User: The target is a HEAT repeat-containing protein from Methanocella sp. CWC-04.

Target sequence: MPGKNSFMPDECYVLEHKEISSLIRSLADHNMSERSAESLINMGRQAVQPLIVALKDPNMDVRGNAAWILGSIRDERAIEPLIGMLKDEELEARVVAGVALIKIGMPAVEPLIASLKRCDSKLKRTTANVLMGLCKEDRVDTGSKQKIMNTLRSI

Starting minibinder: DEEDEEALEEFEEAAELLLELLRLELADYDDEEIEIAVERVIRFFGRIARRVPGDEREPVIERIARDNPGDRIAERFVEQLREVLRRLR

Predicted starting complex, target first:
């Protein structure tokens, strides 16, 4: 395999993925989750895709912590997955996903409006609540706030 | 000092956002359901709170309580937030 470095070209990559995977597993443990969350936030964009996968973890603590961390990183790749989490069966997960979307701010406005138009009545209420939260944020400009309000009036 | 001010702002922002969404989501819940839901949501808050000294956290918590008189969701939020913060070292 001369095209691949047989020494250690992938060893740093594998170690980072093992570290991220281990940190994500620790999100299930209330004693370790806070330190693990800080480490994942500090990794920033490298942690985003694994955290998006964690939004579907069977453990609600993992899902909620992943959403919280994604909101702290504020990478736009998390927006659609976080919108999907607004239909989570656990209220705690829905609320933390909503907070994460509000923390991301302006980039979440249009995707949330689009989602509101295609969702059922329960998800529609949660999505509307997140949009109302965005309306209160200084980081959302006046034009976007008006668009949110017009949308919410029409439903 | 700059790091401390940023942590306090993040704590205050997170507390207000959590409470706002809880109020909207729990509007139809009974007191027991509210207590359970609030307790679970506040668990995710501990990391942010750890970075803020206790004497700086309490004025924020008191302001939230003061700004939401008679709001049973806010009352449980404040109580649970104080409980979580009491456990931090």
């Amino acid at each position: 395999m001369p095209g691949k470095n047989s020494f250690m070209p992938d060893e740093c990559y594998v170690l980072e993925h093992k570290e991220i995977s281990s940190l994500i597993r620790s999100l299930a443990d209330h004693n370790m989750s806070e330190r693990s969350a800080e480490s994942l936030i500090n990794m920033g964009r490298q942690a985003v895709q694994p955290l998006i996968v964690a939004l579907k973890d069977p453990n609600m603590d993992v899902r909620g912590n992943a959403a919280w961390i994604l909101g702290s990183i504020r990478d736009e790749r998390a927006i659609e997955p976080l919108i999907g989490m607004l239909k989570d069966e656990e209220l705690e997960a829905r609320v933390v996903a909503g907070v994460a979307l509000i923390k991301i701010g302006m980039p979440a406005v249009e995707p949330l409006i689009a989602s509101l138009k295609r969702c059922d009545s329960k998800l529609k209420r949660t999505t509307a609540n997140v949009l109302m939260g965005l309306c209160k944020e200084d980081r959302v400009d006046t034009g976007s706030k008006q668009k949110i309000m017009n949308t919410l009036r029409s439903i | 000092d700059e790091e401390d001010e940023e942590a306090l702002e993040e704590f205050e922002e997170a507390a207000e956002l959590l409470l706002e969404l809880l109020r909207l989501e729990l509007a139809d819940y009974d007191d027991e359901e509210i207590e359970i839901a609030v307790e679970r949501v506040i668990r995710f808050f501990g990391r942010i709170a750890r970075r803020v000294p206790g004497d700086e956290r309490e004025p924020v918590i008191e302001r939230i309580a003061r700004d939401n008189p008679g709001d049973r969701i806010a009352e449980r939020f404040v109580e649970q937030l104080r409980e979580v913060l009491r456990r931090l070292r």

Reply: Every structure and effect described here is computed, not measured.

User: The first round puts arginine in place of the binder's Phe44, which sits in helix 2 against the target's Met60, Asp61, Gly64, Asn65, Trp68 and Val96. Is the variant predicted to bind less or more avidly than the start?

Reply: About equally avidly, so the start remains the reference, our best design so far. Arg44 touches only the target's Asp61 and Gly64, but a salt bridge to Asp61 may offset the lost aromatic packing.

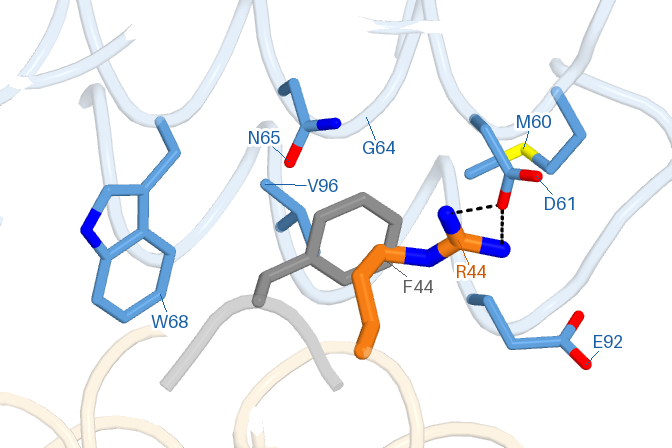
Arginine (orange) in place of Phe44 (gray), with target residues in blue, including Asp61, Gly64 and Trp68. Dashes in these pictures mark polar contacts in a single prediction; a bond that most other predictions lack is treated as absent in the text.

User: Binder Leu21, in helix 1, rests on the target's Gly98, Val99, Ile102 and Asn129. With aspartate in its place, is the predicted binding stronger or weaker?

Reply: Far weaker, and Leu21 stays. No reliable bound arrangement emerges, so the new contacts are unknown. Burying a charge against this largely nonpolar patch is probably costly.

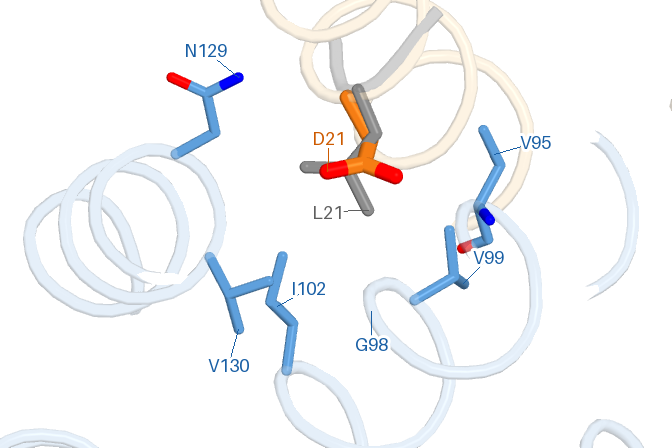
Aspartate in place of Leu21, with target residues including Gly98, Val99 and Ile102.

User: Binder Val41, in helix 2, touches the target's Glu92 and Val95. Could arginine in its place weaken the interaction?

Reply: Yes, it is predicted to, so Val41 stays. Arg41 meets the target's Leu91 and Glu92 but leaves Val95. The binder shifts, and its Ala14 and Leu18 lose the target's Trp68. The long, charged side chain may not fit where valine does.

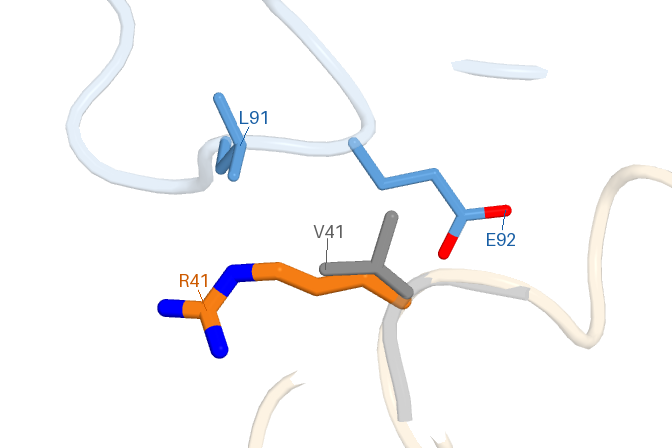
Arginine in place of Val41, with the old binder laid onto the new pose beside target Leu91 and Glu92.

User: Binder Glu25, in helix 1, lies against the target's Leu91, Val95 and Thr126, forms a salt bridge with Arg94, and hydrogen-bonds to Thr126 and Asn129. Does tryptophan in its place help, hurt or do neither?

Reply: It hurts predicted binding and is dropped. Trp25 touches the same target residues without the salt bridge or hydrogen bonds. The cost could come from those losses or from the ring's bulk.

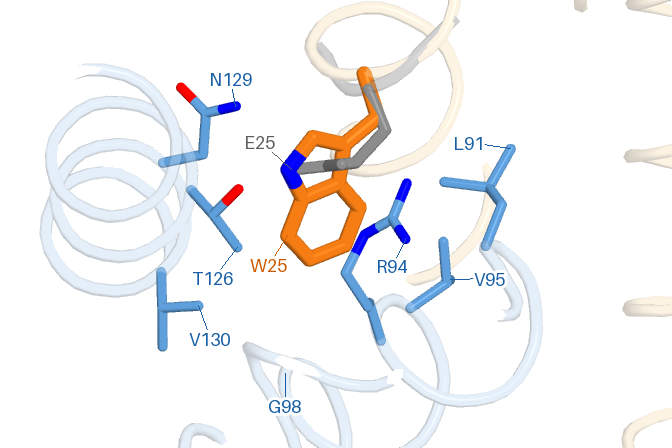
Tryptophan in place of Glu25, with target residues including Arg94, Thr126 and Asn129.

User: Take methionine in place of binder Leu21, the residue on the target's Gly98, Val99, Ile102 and Asn129. Is modelled binding increased, decreased or unchanged?

Reply: Increased, and this becomes the reference. Met21 keeps the target's Gly98, Val99 and Ile102 and trades Asn129 for Val95 and Val130, while binder Leu17 gains the target's Lys103. A flexible, unbranched side chain probably fills this hydrophobic patch more fully.

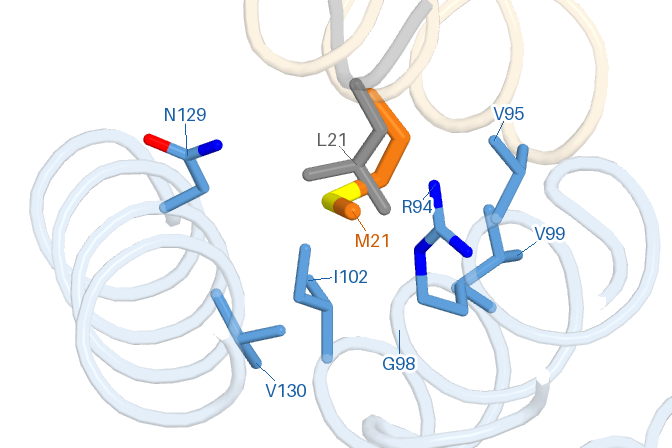
Methionine in place of Leu21, with target residues including Val95, Ile102 and Val130.

User: This round tries threonine in place of binder Glu25, the polar partner of the target's Arg94, Thr126 and Asn129. Should it bind less or more avidly than the Met21 reference?

Reply: About equally, by prediction, so Glu25 stays. Thr25 touches only the target's Leu91 and Val95. The polar bonds therefore look dispensable, at least alongside Met21, which suggests that tryptophan's problem is size.

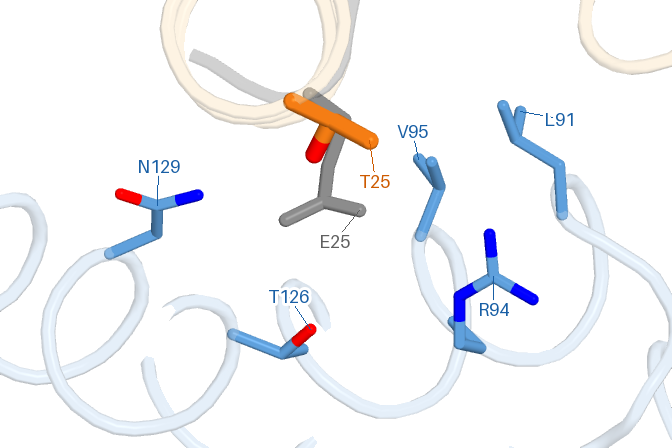
Threonine in place of Glu25, with target residues including Leu91, Arg94 and Val95.

User: Binder Leu17, in helix 1, contacts the target's Val99, Ile102 and Lys103. Does glutamine in its place make a stronger or weaker binder?

Reply: A stronger one in the prediction, so the reference now carries Gln17 and Met21. Gln17 keeps the target's Ile102 and hydrogen-bonds to Glu137. An amide seems to suit this border between nonpolar and charged surface.

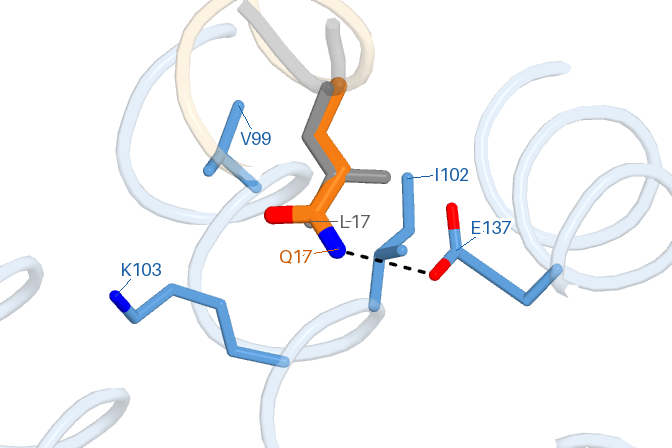
Glutamine in place of Leu17, with target Val99, Ile102, Lys103 and Glu137.

User: Arg89, at the binder's C-terminus, has no lasting contact with the target. Could glycine in its place weaken the interaction?

Reply: Unlikely; predicted binding stays similar, and the reference stands. Gly89 makes no lasting contact either, so the interface probably has little use for a side chain here.

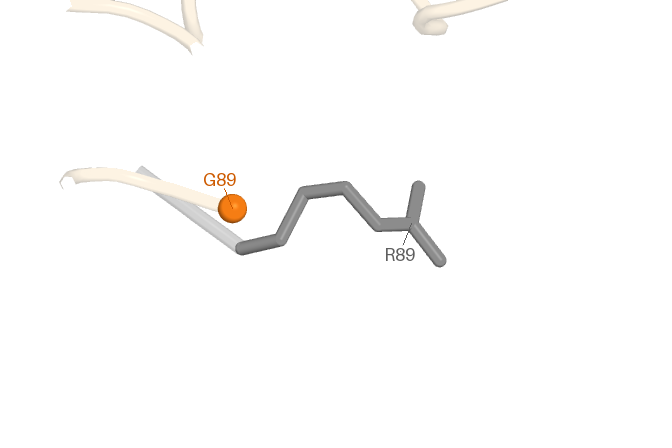
Glycine in place of Arg89, with no target residue close enough to draw.

User: Asp4, early in the binder's helix 1, also lacks a steady target partner. How does alanine in its place rate: helpful, harmful or neutral?

Reply: Neutral for computed binding, and the mutation is not kept. Alanine generally favors helices, but Ala4 adds nothing at the interface.

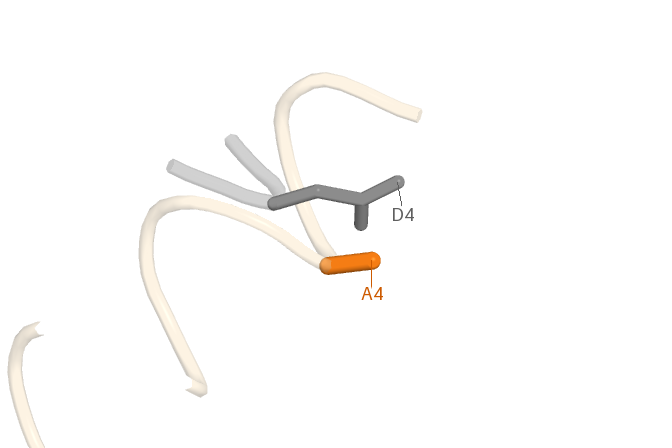
Alanine in place of Asp4, with no target residue within drawing range.

User: Binder Gly46, in helix 2, only grazes the target's Glu34. With serine in its place, is expected binding increased, decreased or unchanged?

Reply: Essentially unchanged, so Gly46 stays. Ser46 hydrogen-bonds to that glutamate, and a backbone hydrogen bond appears between binder Leu24 and target Arg125. Competition from water may leave such bonds with little net value.

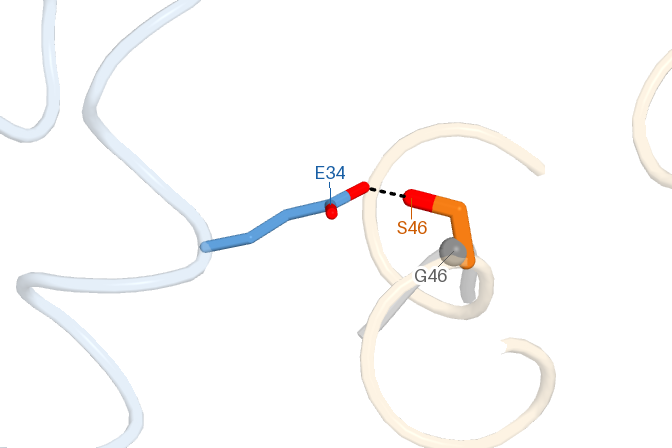
Serine in place of Gly46, with target Glu34.

User: Binder Arg40, in helix 2, leans on the target's Glu92. With glutamine in its place, does the variant bind less or more avidly?

Reply: About equally avidly, as modelled, and Arg40 stays. Gln40 rests on the same glutamate. The starting design's salt bridge here is already absent from the reference, which may be why the charge matters little.

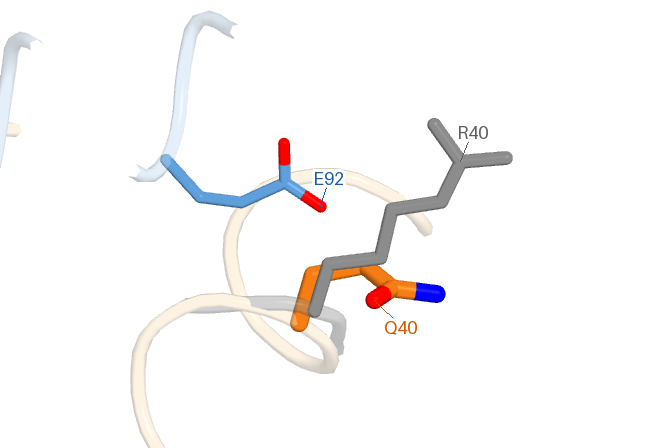
Glutamine in place of Arg40, with target Glu92.

User: Binder Leu81, in helix 4, makes no persistent target contact. Is a variant with alanine in its place a stronger or weaker binder?

Reply: Neither; it is predicted to be on par, and Leu81 stays. Ala81 is also off the interface. Binder Phe44 trades the target's Met60 and Asp61 for Trp68, which binder Phe45 loses. The contacts don't explain this indirect rearrangement.

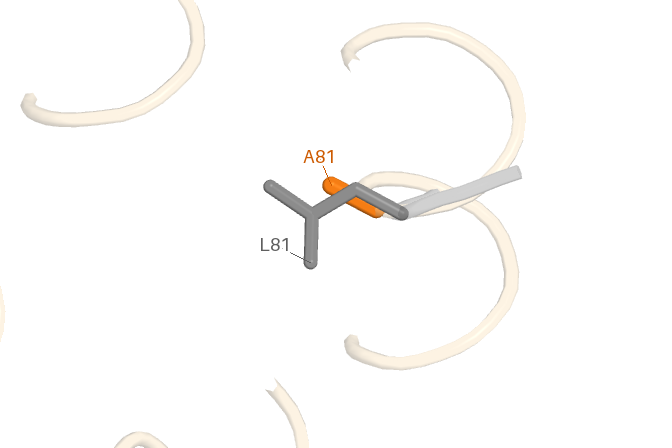
Alanine in place of Leu81, with no target residue near enough to show.

User: Binder Gln17 touches the target's Ile102 and hydrogen-bonds to Glu137. Could arginine in its place weaken the interaction?

Reply: Yes, weaker binding is predicted, so Gln17 stays. Arg17 touches the target's Val99, Ile102 and Lys103 and forms a salt bridge with Glu137, but comes close to Arg74 and Arg139. Binder Glu13 also loses its salt bridge to target Arg139. Repulsion among the positive charges probably outweighs the new pairing.

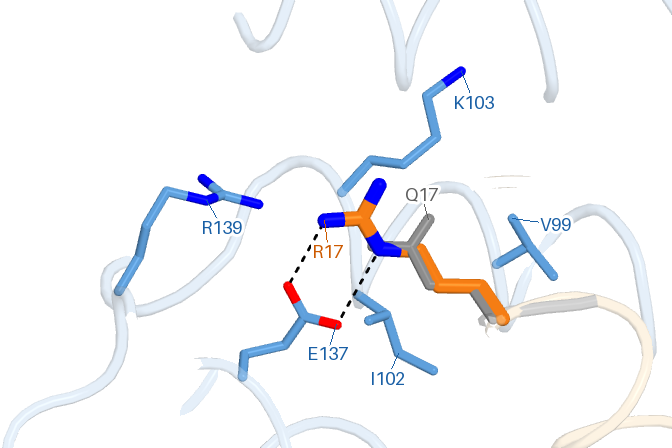
Arginine in place of Gln17, with target residues including Lys103, Glu137 and Arg139.

User: Binder Ala37, in helix 2, just brushes the target's Leu91. Does asparagine in its place help, hurt or do neither?

Reply: Neither, according to the prediction, and Ala37 stays. Asn37 sits more fully against that leucine, but a polar amide probably gains little from a nonpolar partner.

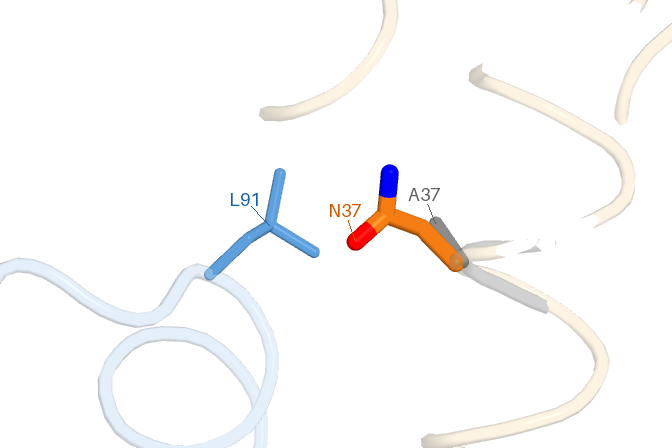
Asparagine in place of Ala37, with target Leu91.

User: Consider proline in place of binder Gly46, which skims the target's Glu34. Is predicted binding increased, decreased or unchanged?

Reply: About unchanged, and the reference stands. Pro46 likewise hardly reaches that glutamate. Proline often disrupts helices, and the contacts don't explain why it is tolerated here.

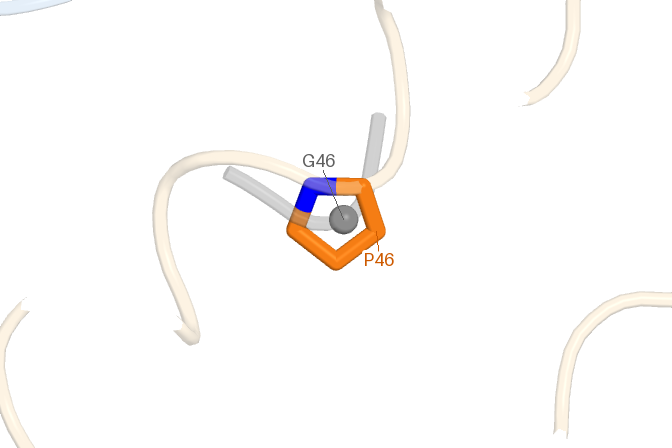
Proline in place of Gly46, with no target residue close enough to draw.

User: Which design is best overall?

Reply: The one with glutamine in place of Leu17 and methionine in place of Leu21. It is predicted to bind better than the start, with a confidently modelled interface.

Final sequence: DEEDEEALEEFEEAAEQLLEMLRLELADYDDEEIEIAVERVIRFFGRIARRVPGDEREPVIERIARDNPGDRIAERFVEQLREVLRRLR

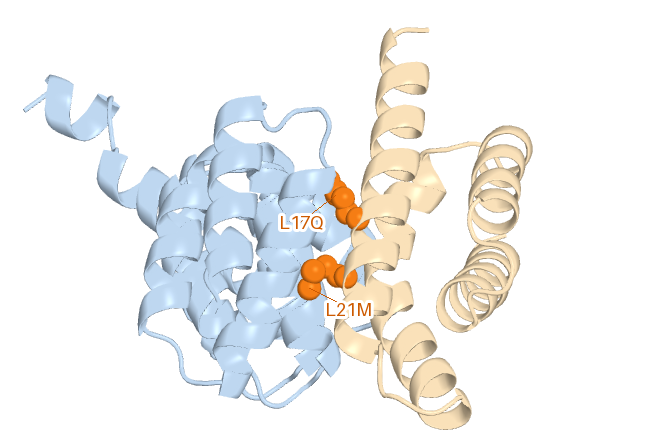
The final complex, with the target pale blue, the binder pale orange, and Gln17 and Met21 as orange spheres.

User: What does this target want from a binder?

Reply: The predictions favor an interface built on binder helices 1 and 2. They favor a flexible hydrophobic residue at position 21, against the target's Val95, Val99, Ile102 and Val130, and an uncharged hydrogen-bonding residue at 17, beside target Glu137. Compact valine suits 41, while 25 accepts glutamate or threonine and 44 accepts phenylalanine or arginine.

Around these, binder Ala14, Phe45 and Ile48 cover target Trp68, and binder Glu13, Glu20, Asp28, Arg43 and Arg50 form salt bridges, though no round tests those positions.

The predictions argue most strongly against aspartate at 21, and also against arginine at 17 or 41 and tryptophan at 25. They favor a side chain that suits its whole neighborhood over one that merely adds a contact.